The target is a phage head-tail adaptor from the Terrabacteria group.

Target sequence: MDIALLNVTVTFQKRTVESDAIGNQIETWKDDYTCAATISGEGGREVFIAASEVDKADMAVTVRWCKKTAAMNTTDFRIVFQGCAYDIEKIDHLSFRKRAIKFFCVKERT

Starting minibinder sequence: HHLPPNGIGEMTVKVDLSKSPAEKVKEVTDLYLRDNPQFRLKEAEAEPKALALIFVDKDGFEMLVLAKLEPIPNN

A model of the two together, with the target as the first chain:
């Protein structure tokens, strides 16, 4: 079965710590990298259906491998798509060496 | 440096998993190109249940297709 390919643009933001005008440390998110991606709304749910209580993802984002995307982690980075921020729950480098990386994401609560 | 213009996509294809890697690549490539005739296969890598295929068009735009291979049900 052929599935129509979805080629969209996403932005990775990096968490940074900055001081405000009175010296408090504050967390900010700065744009770090923007690239092509393919998105599935069910990317992580197939793992969940196997009766595991492992993380449920709202969105799976797959991007090409590069030095920037390979350096992403779940704690310092999030993904922005269509004005919405998504926390990265899991990163899968897939079996193909240096080809693509899949990020399993959950929409941030505001 | 910045990334070249490119794309990435995923598809799921039911195939006879006992076929050789080359046969599986050809089958999936033929399926993709029937709907996307502007492309040609540039590169392929095969795993037992997955393929990574790089297609390129006349302008040099590269599409990476990740194909998940599922067995054909015997029914």
């Amino acid at each position: 079965m052929d599935i129509a390919l979805l080629n969209v643009t996403v932005t990775f933001q990096k968490r940074t710590v900055e001081s405000d005008a009175i010296g408090n440390q504050i967390e900010t998110w700065k744009d770090d990298y923007t690239c092509a991606a393919t998105i599935s709304g069910e990317g992580g749910r197939e793992v969940f259906i196997a009766a595991s209580e492992v993380d449920k993802a709202d969105m799976a984002v797959t991007v090409r491998w590069c030095k920037k995307t390979a350096a992403m982690n779940t704690t310092d980075f999030r993904i922005v798509f269509q004005g919405c921020a998504y926390d990265i729950e899991k990163i899968d480098h897939l079996s193909f060496r240096k080809r693509a990386i899949k990020f399993f994401c959950v929409k941030e609560r505001t | 440096h910045h990334l070249p213009p490119n794309g990435i996509g995923e598809m799921t294809v039911k195939v006879d998993l006992s076929k050789s890697p080359a046969e599986k690549v050809k089958e999936v490539t033929d399926l993709y190109l029937r709907d996307n005739p502007q492309f040609r296969l540039k590169e392929a890598e095969a795993e037992p249940k997955a393929l990574a295929l790089i297609f390129v068009d006349k302008d040099g735009f590269e599409m990476l297709v990740l194909a998940k291979l599922e067995p054909i049900p015997n029914n």

Every structure and outcome here is computed; none comes from measurement.

Round 1 makes two substitutions in the starting binder, p.Ile8His and p.Ala52Met, and the pair is predicted to be strongly deleterious. Binder Ile8, on the first strand, nestles among target Ala37, Thr38, Thr62, Val63 and Arg64, while binder Ala52, on the third, lies against target Phe96. The variant cannot be placed reliably on the target. A polar imidazole may suit the first site poorly, or methionine may crowd the second. The starting design remains the incumbent, the design on which the next substitutions are made.

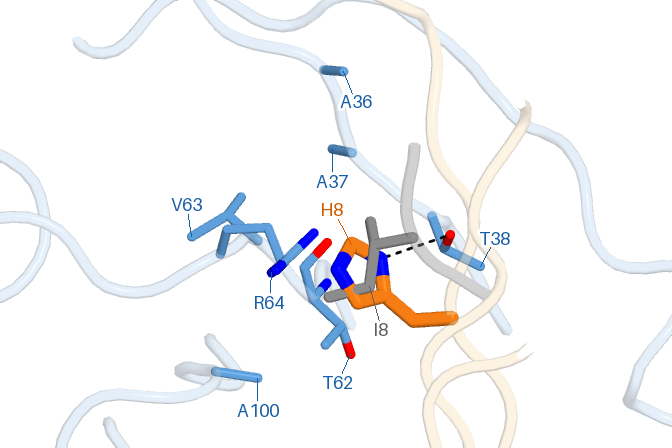
The p.Ile8His substitution among target Ala37, Thr38, Thr62, Val63 and Arg64, with the old side chain gray, the new one orange and target residues blue. Throughout, dashed lines are the polar contacts of just the one model drawn; a bond that most other predictions lack is treated as absent in the text.

Round 2 combines p.Leu3Ile, p.Tyr32His, p.Asp35Ser and p.Ala46Gly, a set predicted to be neutral. Binder Leu3, in the amino-terminal loop, rests against target Tyr33, whereas isoleucine finds no lasting partner. On the binder's helix, histidine only grazes target Leu5, which the tyrosine meets more fully. Binder position 35 has no regular contact in either form, and position 46 stays at the fringe of target Phe96. The lost packing appears to count for little, and the incumbent is kept.

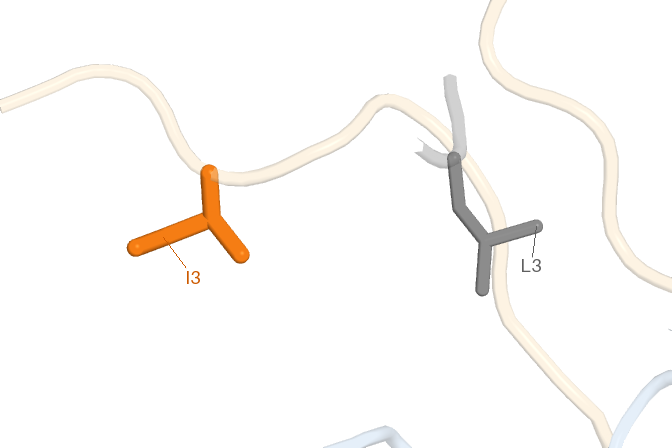
The p.Leu3Ile substitution, with the old binder laid onto the new pose and no target residue near enough to draw.

In round 3, p.Gly7Ala alone is disfavored by the calculation. The binder's loop glycine lightly brushes target Asn7 and Arg64, and with alanine the position of the binder becomes uncertain. Such faint contacts do not explain the loss, although an added methyl group restricts the backbone and may disturb this version of the loop.

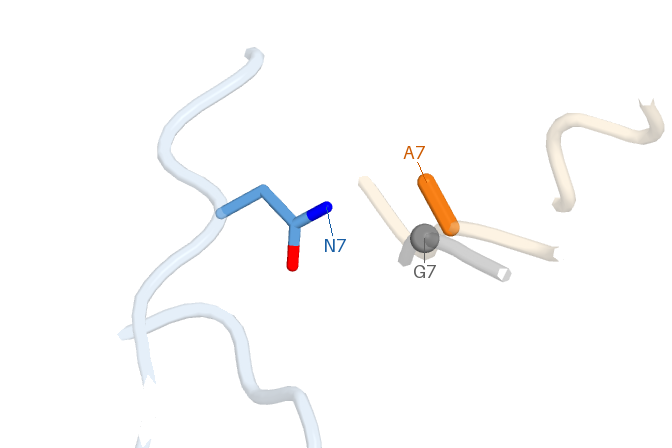
The p.Gly7Ala substitution beside target Asn7.

Round 4 introduces p.Asn6Tyr, which is predicted to be beneficial. The loop asparagine only skims target Asn7, Ala36 and Arg64. Tyrosine lies against the latter two and forms a hydrogen bond to the backbone of target Ala36, so its broad ring plausibly fills space that the short amide leaves open. Elsewhere, binder Leu3 gains contact with target Arg64 and binder Leu66 with target Ala100, while binder Ile8 parts from target Arg64 and binder Leu64 from target Arg99. This variant becomes the incumbent.

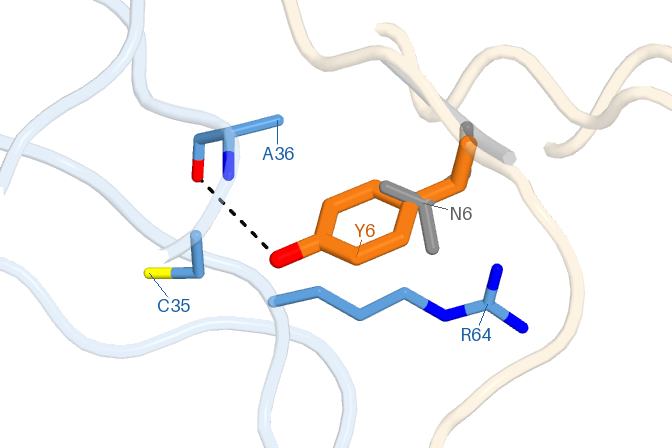
The p.Asn6Tyr substitution with target Cys35, Ala36 and Arg64.

Round 5 pairs p.Gly7Ala with p.Glu62Asp, and the calculation disfavors the result. The alanine makes only glancing contacts. On the binder's fourth strand, aspartate preserves the glutamate's salt bridge to target Arg64, but with a side chain one methylene shorter. Binder Leu3 loses target Arg64 and Cys66, and binder Tyr6 no longer lies against target Ala36, though binder Leu64 recovers target Arg99. The shorter bridge may be kept at the loop's expense, but either substitution could be responsible, and neither is retained.

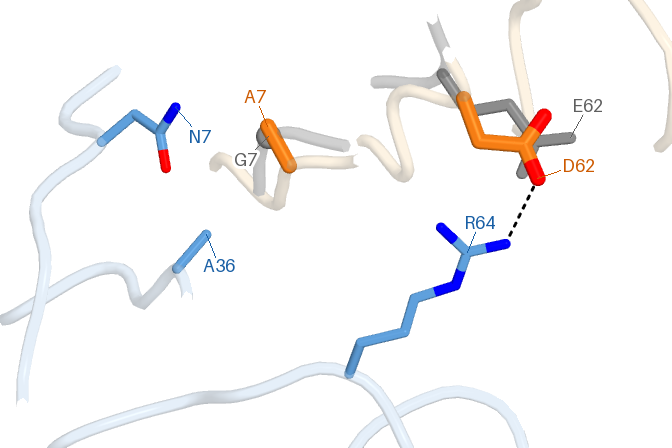
The p.Gly7Ala and p.Glu62Asp substitutions near target Asn7, Ala36 and Arg64.

For p.Met11Leu, in round 6, the predicted effect is neutral. The methionine, on the binder's first strand, sits at the margin of target Asp2, Ile3 and Leu5, and the branched leucine makes firmer contact with target Ile3. This exchange of one hydrophobic side chain for another brings no evident advantage, so the incumbent keeps methionine.

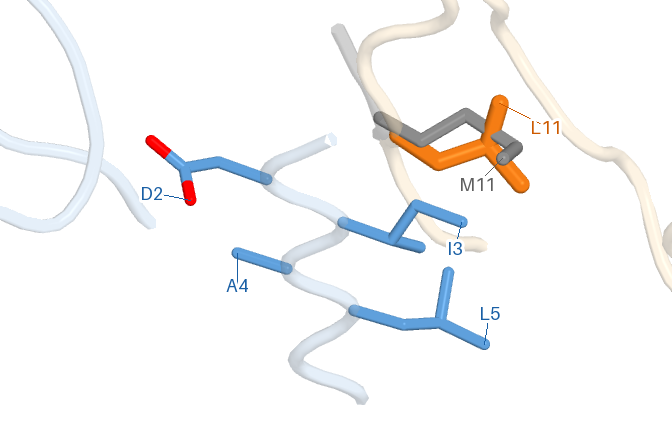
The p.Met11Leu substitution facing target Asp2, Ile3, Ala4 and Leu5.

Round 7 tests p.Glu10Leu, which is predicted to be deleterious. Binder Glu10, also on the first strand, touches target Thr38, hydrogen-bonds to target Thr62 and forms a salt bridge with target Lys102. Leucine retains only the first of these contacts; binder Leu3 also loses target Cys66, and binder Leu64 loses target Arg64. The likely cost is that a hydrocarbon can partner neither a hydroxyl nor an ammonium group. Glutamate stays.

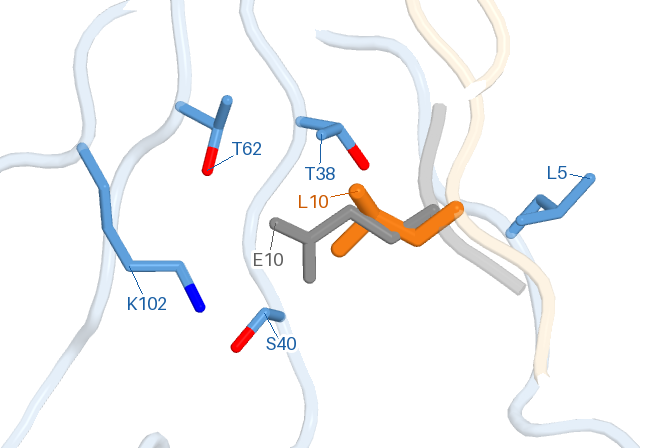
The p.Glu10Leu substitution with target Thr38, Ser40, Thr62 and Lys102.

The substitution of round 8, p.Glu62Gln, is disfavored by the calculation. Glutamine has nearly the size and reach of glutamate and still hydrogen-bonds to target Arg64, but the salt bridge is gone. With shape so little altered, the comparison suggests that the negative charge itself is valuable opposite this guanidinium group. The incumbent is unchanged.

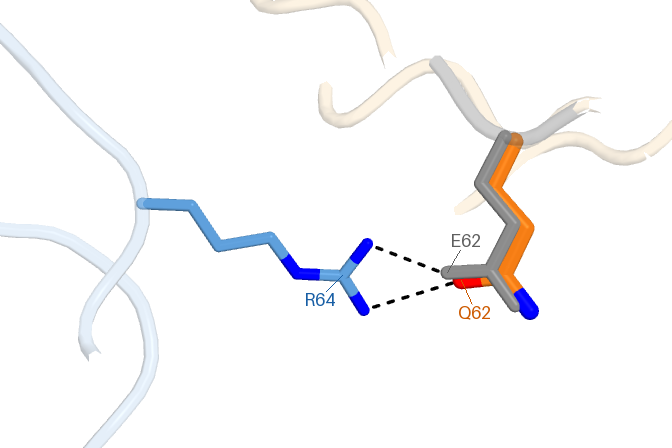
The p.Glu62Gln substitution opposite target Arg64.

Round 9 brings together p.Glu10Arg, p.Glu47Arg, p.Ala52Gly and p.Leu64Glu, and the prediction is strongly deleterious. In the incumbent, binder Glu10 pairs with target Lys102, binder Glu47 lies along target Ser95 and Phe96, binder Ala52 meets the same phenyl ring, and binder Leu64 leans on target Arg64. No dependable arrangement emerges for the variant, which is discarded. An arginine facing a lysine should be repelled, and glycine removes a packing surface, but the individual effects cannot be separated.

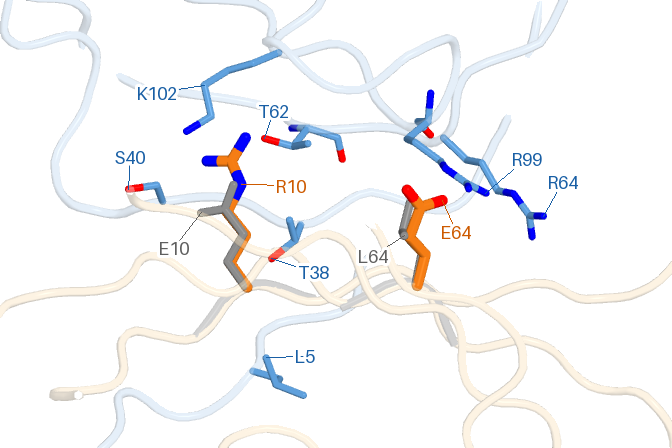
The p.Glu10Arg and p.Leu64Glu substitutions laid onto the earlier pose, with target Thr38, Thr62, Arg64, Arg99 and Lys102.

In round 10, p.Leu3Phe is predicted to be deleterious. The binder's leucine reaches both target Arg64 and Cys66, whereas phenylalanine keeps only the cysteine. A rigid, flat ring may fit this spot less well than a branched aliphatic chain, despite its larger surface. Leucine is retained.

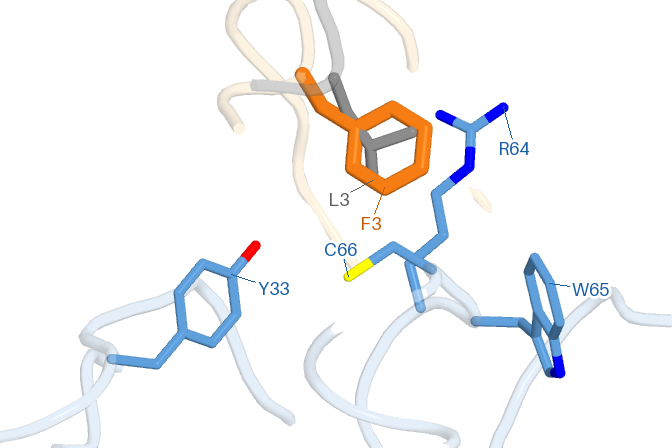
The p.Leu3Phe substitution near target Tyr33, Arg64, Trp65 and Cys66.

Round 11 joins p.Gly7Ala to p.Tyr32Gln, a combination favored by the calculation. Alanine now settles against target Asn7, which glycine only brushes. On the helix, a faint contact between the tyrosine and target Leu5 gives way to a faint one between glutamine and target Ile3. The methyl contact may help, but the same alanine appears in the disfavored variants of rounds 3 and 5, so any benefit would depend on context. Neither substitution can be credited alone, and both pass into the new incumbent alongside binder Tyr6.

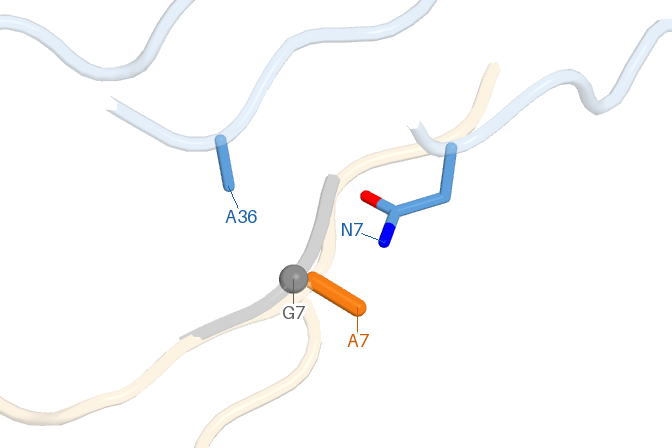
The p.Gly7Ala substitution with target Asn7 and Ala36.

Round 12 applies p.Met11Leu, p.Glu43Arg, p.Glu45Asp and p.Glu62Gln, which the calculation strongly disfavors. Binder Glu43 and Glu45, on the second strand, both form salt bridges with target Arg99, and the latter also contacts target Phe96 and hydrogen-bonds to the backbone of target Arg97. Binder Met11 by now rests against target Ile3. The variant has no well-defined placement and is dropped. Reversing one acid, shortening another and neutralizing the partner of target Arg64 probably erodes the charge complementarity; the leucine was neutral when tried alone.

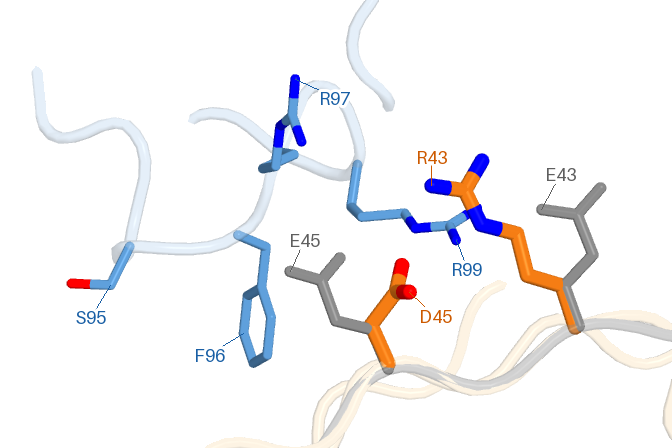
The p.Glu45Asp and p.Glu43Arg substitutions laid onto the earlier pose, with target Ser95, Phe96, Arg97 and Arg99.

Round 13 isolates p.Glu62Asp, and it is predicted to be strongly deleterious. The salt bridge to target Arg64 survives, yet binder Leu3 leaves target Arg64 and Cys66, and binder Tyr6 loses its hydrogen bond to target Ala36. New contacts of binder Ile8 with target Arg64 and of binder Leu64 with target Arg99 do not compensate. In this background, the shorter acid seems to hold the arginine in a geometry that suits the loop poorly, and the incumbent stands.

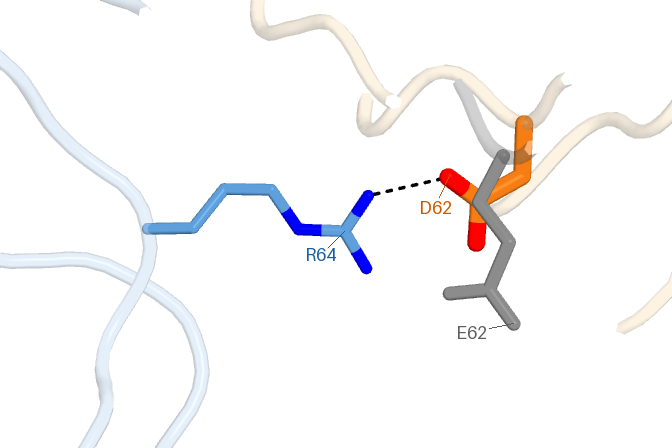
The p.Glu62Asp substitution opposite target Arg64.

The reversion p.Tyr6Asn, in round 14, is heavily disfavored by the calculation. The incumbent's tyrosine lies against target Ala36 and Arg64 and hydrogen-bonds to the backbone of each. With asparagine, the complex can no longer be modelled with confidence. As in round 4, the tyrosine appears to anchor the loop, and it is kept.

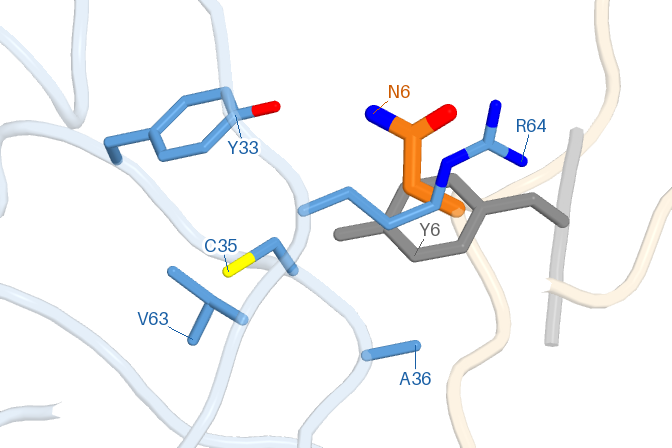
The p.Tyr6Asn substitution among target Tyr33, Cys35, Ala36, Val63 and Arg64.

Round 15 makes p.Tyr6Asn and p.Glu62Asp together; the predicted effect is strongly deleterious. Asparagine touches target Arg64 without the tyrosine's hydrogen bonds, and aspartate maintains the salt bridge. The backbone of binder Ala7 gains a hydrogen bond to that arginine, binder Gln32 meets target Ile3, and binder Leu64 meets target Arg99. However, binder Leu3 loses target Arg64 and Cys66, and binder Glu45 loses its bond to target Arg97. The losses apparently outweigh the gains, and the incumbent holds.

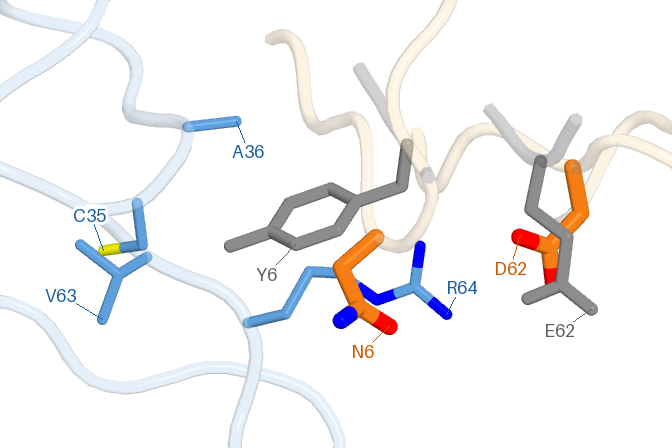
The p.Tyr6Asn and p.Glu62Asp substitutions with target Cys35, Ala36, Val63 and Arg64.

Round 16 combines p.Tyr6Asn, p.Ile54Val, p.Glu62Asp and p.Ile72Glu, and the set is predicted to be beneficial. Asparagine and aspartate engage target Arg64 as in round 15, but the binder shifts on the target. Binder Leu3 moves from target Arg64 and Cys66 to target Ala4, the backbone of binder Ala7 hydrogen-bonds to target Arg64, and binder Ile8 trades target Thr38 for that arginine.

Only p.Ile54Val and p.Ile72Glu distinguish this variant from the previous one, so one or both must account for the reversal, although their contacts do not explain it. On the third strand, isoleucine grazes target Arg64 and Arg99 and valine grazes only the latter, while binder loop position 72 has no persistent contact in either form. The smaller valine might allow the shift, or the added acid might suit a basic target surface. All four substitutions enter the incumbent.

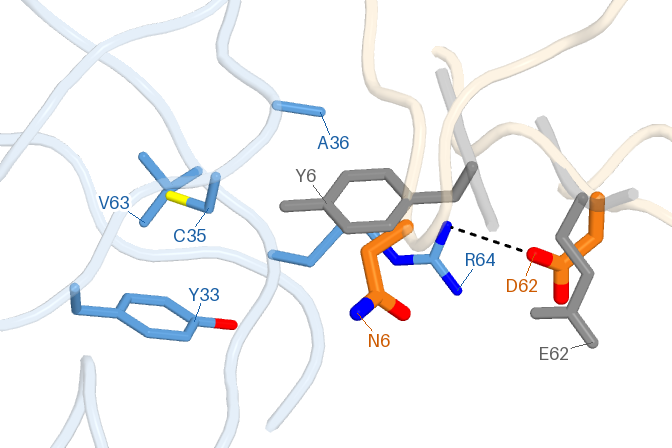
The p.Tyr6Asn and p.Glu62Asp substitutions with target Tyr33, Cys35, Ala36, Val63 and Arg64.

In round 17, p.Glu10Asn with p.Leu51Trp is strongly disfavored by the calculation. Binder Glu10 still pairs with target Lys102, and binder Leu51, on the third strand, scarcely reaches target Phe96. The variant finds no reliable position and is set aside. A short, neutral amide cannot form the salt bridge, which would agree with round 7, but the bulky indole may also interfere.

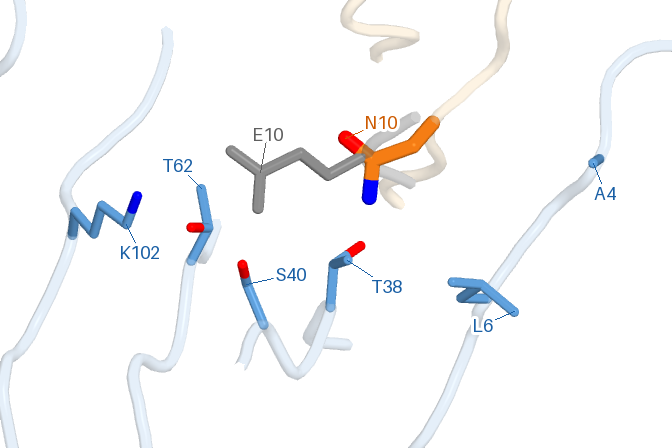
The p.Glu10Asn substitution near target Thr38, Ser40, Thr62 and Lys102.

Round 18 tests p.Asn6Gly, p.Asp35Glu, p.Glu47Asp and p.Asp62Glu, together predicted to be strongly deleterious. In the incumbent, binder Asn6 and Asp62 engage target Arg64, binder Asp35 hydrogen-bonds to the backbone of target Met1, and binder Glu47 lies along target Ser95 and Phe96. The variant's placement is too uncertain to assign contacts. Every charge is conserved, so altered side-chain reach or a more flexible loop is the likelier cause, with no single substitution implicated.

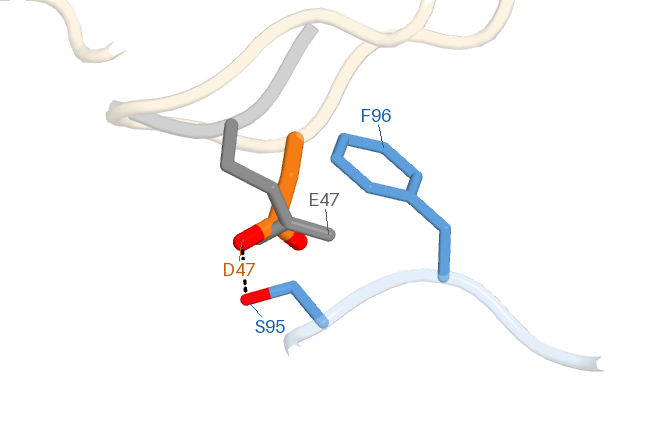
The p.Glu47Asp substitution beside target Ser95 and Phe96.

The best design overall is the incumbent from round 16: HHLPPNAIGEMTVKVDLSKSPAEKVKEVTDLQLRDNPQFRLKEAEAEPKALALVFVDKDGFDMLVLAKLEPEPNN

It differs from the start by p.Gly7Ala, p.Tyr32Gln, p.Ile54Val, p.Glu62Asp and p.Ile72Glu, with binder position 6 back at asparagine. The calculation strongly favors it over the starting design and models its interface with confidence.

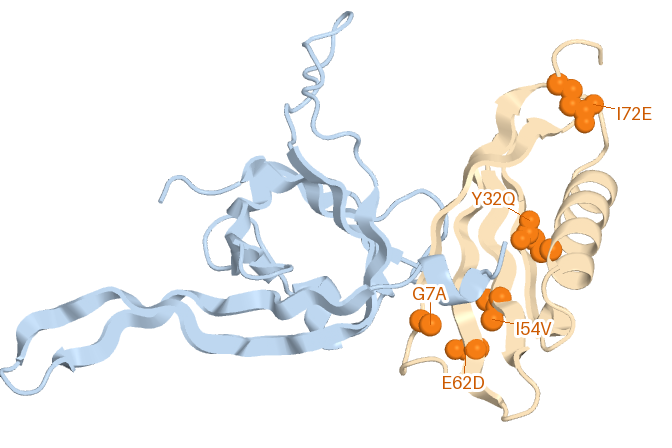
The whole final complex, with the target pale blue, the binder pale orange and side chains that differ from the start as orange spheres.

The predictions favor a binder that sets acids against this target's basic residues: binder Glu10 against target Lys102, binder Glu43 and Glu45 against target Arg99, and an acid at binder position 62 against target Arg64. Nonpolar contacts accompany these pairs. Binder Ile8 sits among target Ala37, Thr62, Val63 and Arg64, and binder Leu64 lies against both arginines. Binder Ala50 and Ala52 join the stems of binder Glu45 and Glu47 around target Phe96. In the final model, binder Gln32, Asn36, Phe39, Phe55 and Met63 surround target Ile3, and binder Asp35 and Asn36 hydrogen-bond to the target's amino-terminal backbone, though none of these is tested alone.

Around target Arg64, the predictions favor matched combinations: binder Tyr6 with Glu62, or binder Asn6 with Asp62 when Val54 and Glu72 come too. Binder Ala7 is likewise favored only in some settings. The calculation disfavors removing the charge at binder position 10 or 62 and placing phenylalanine at position 3. It also disfavors sets of substitutions that turn interface acids into arginines or disturb binder Ile8 and Ala52. Even an exchange between glutamate and aspartate needs care, since a salt bridge can persist in the model while the contacts around it are lost.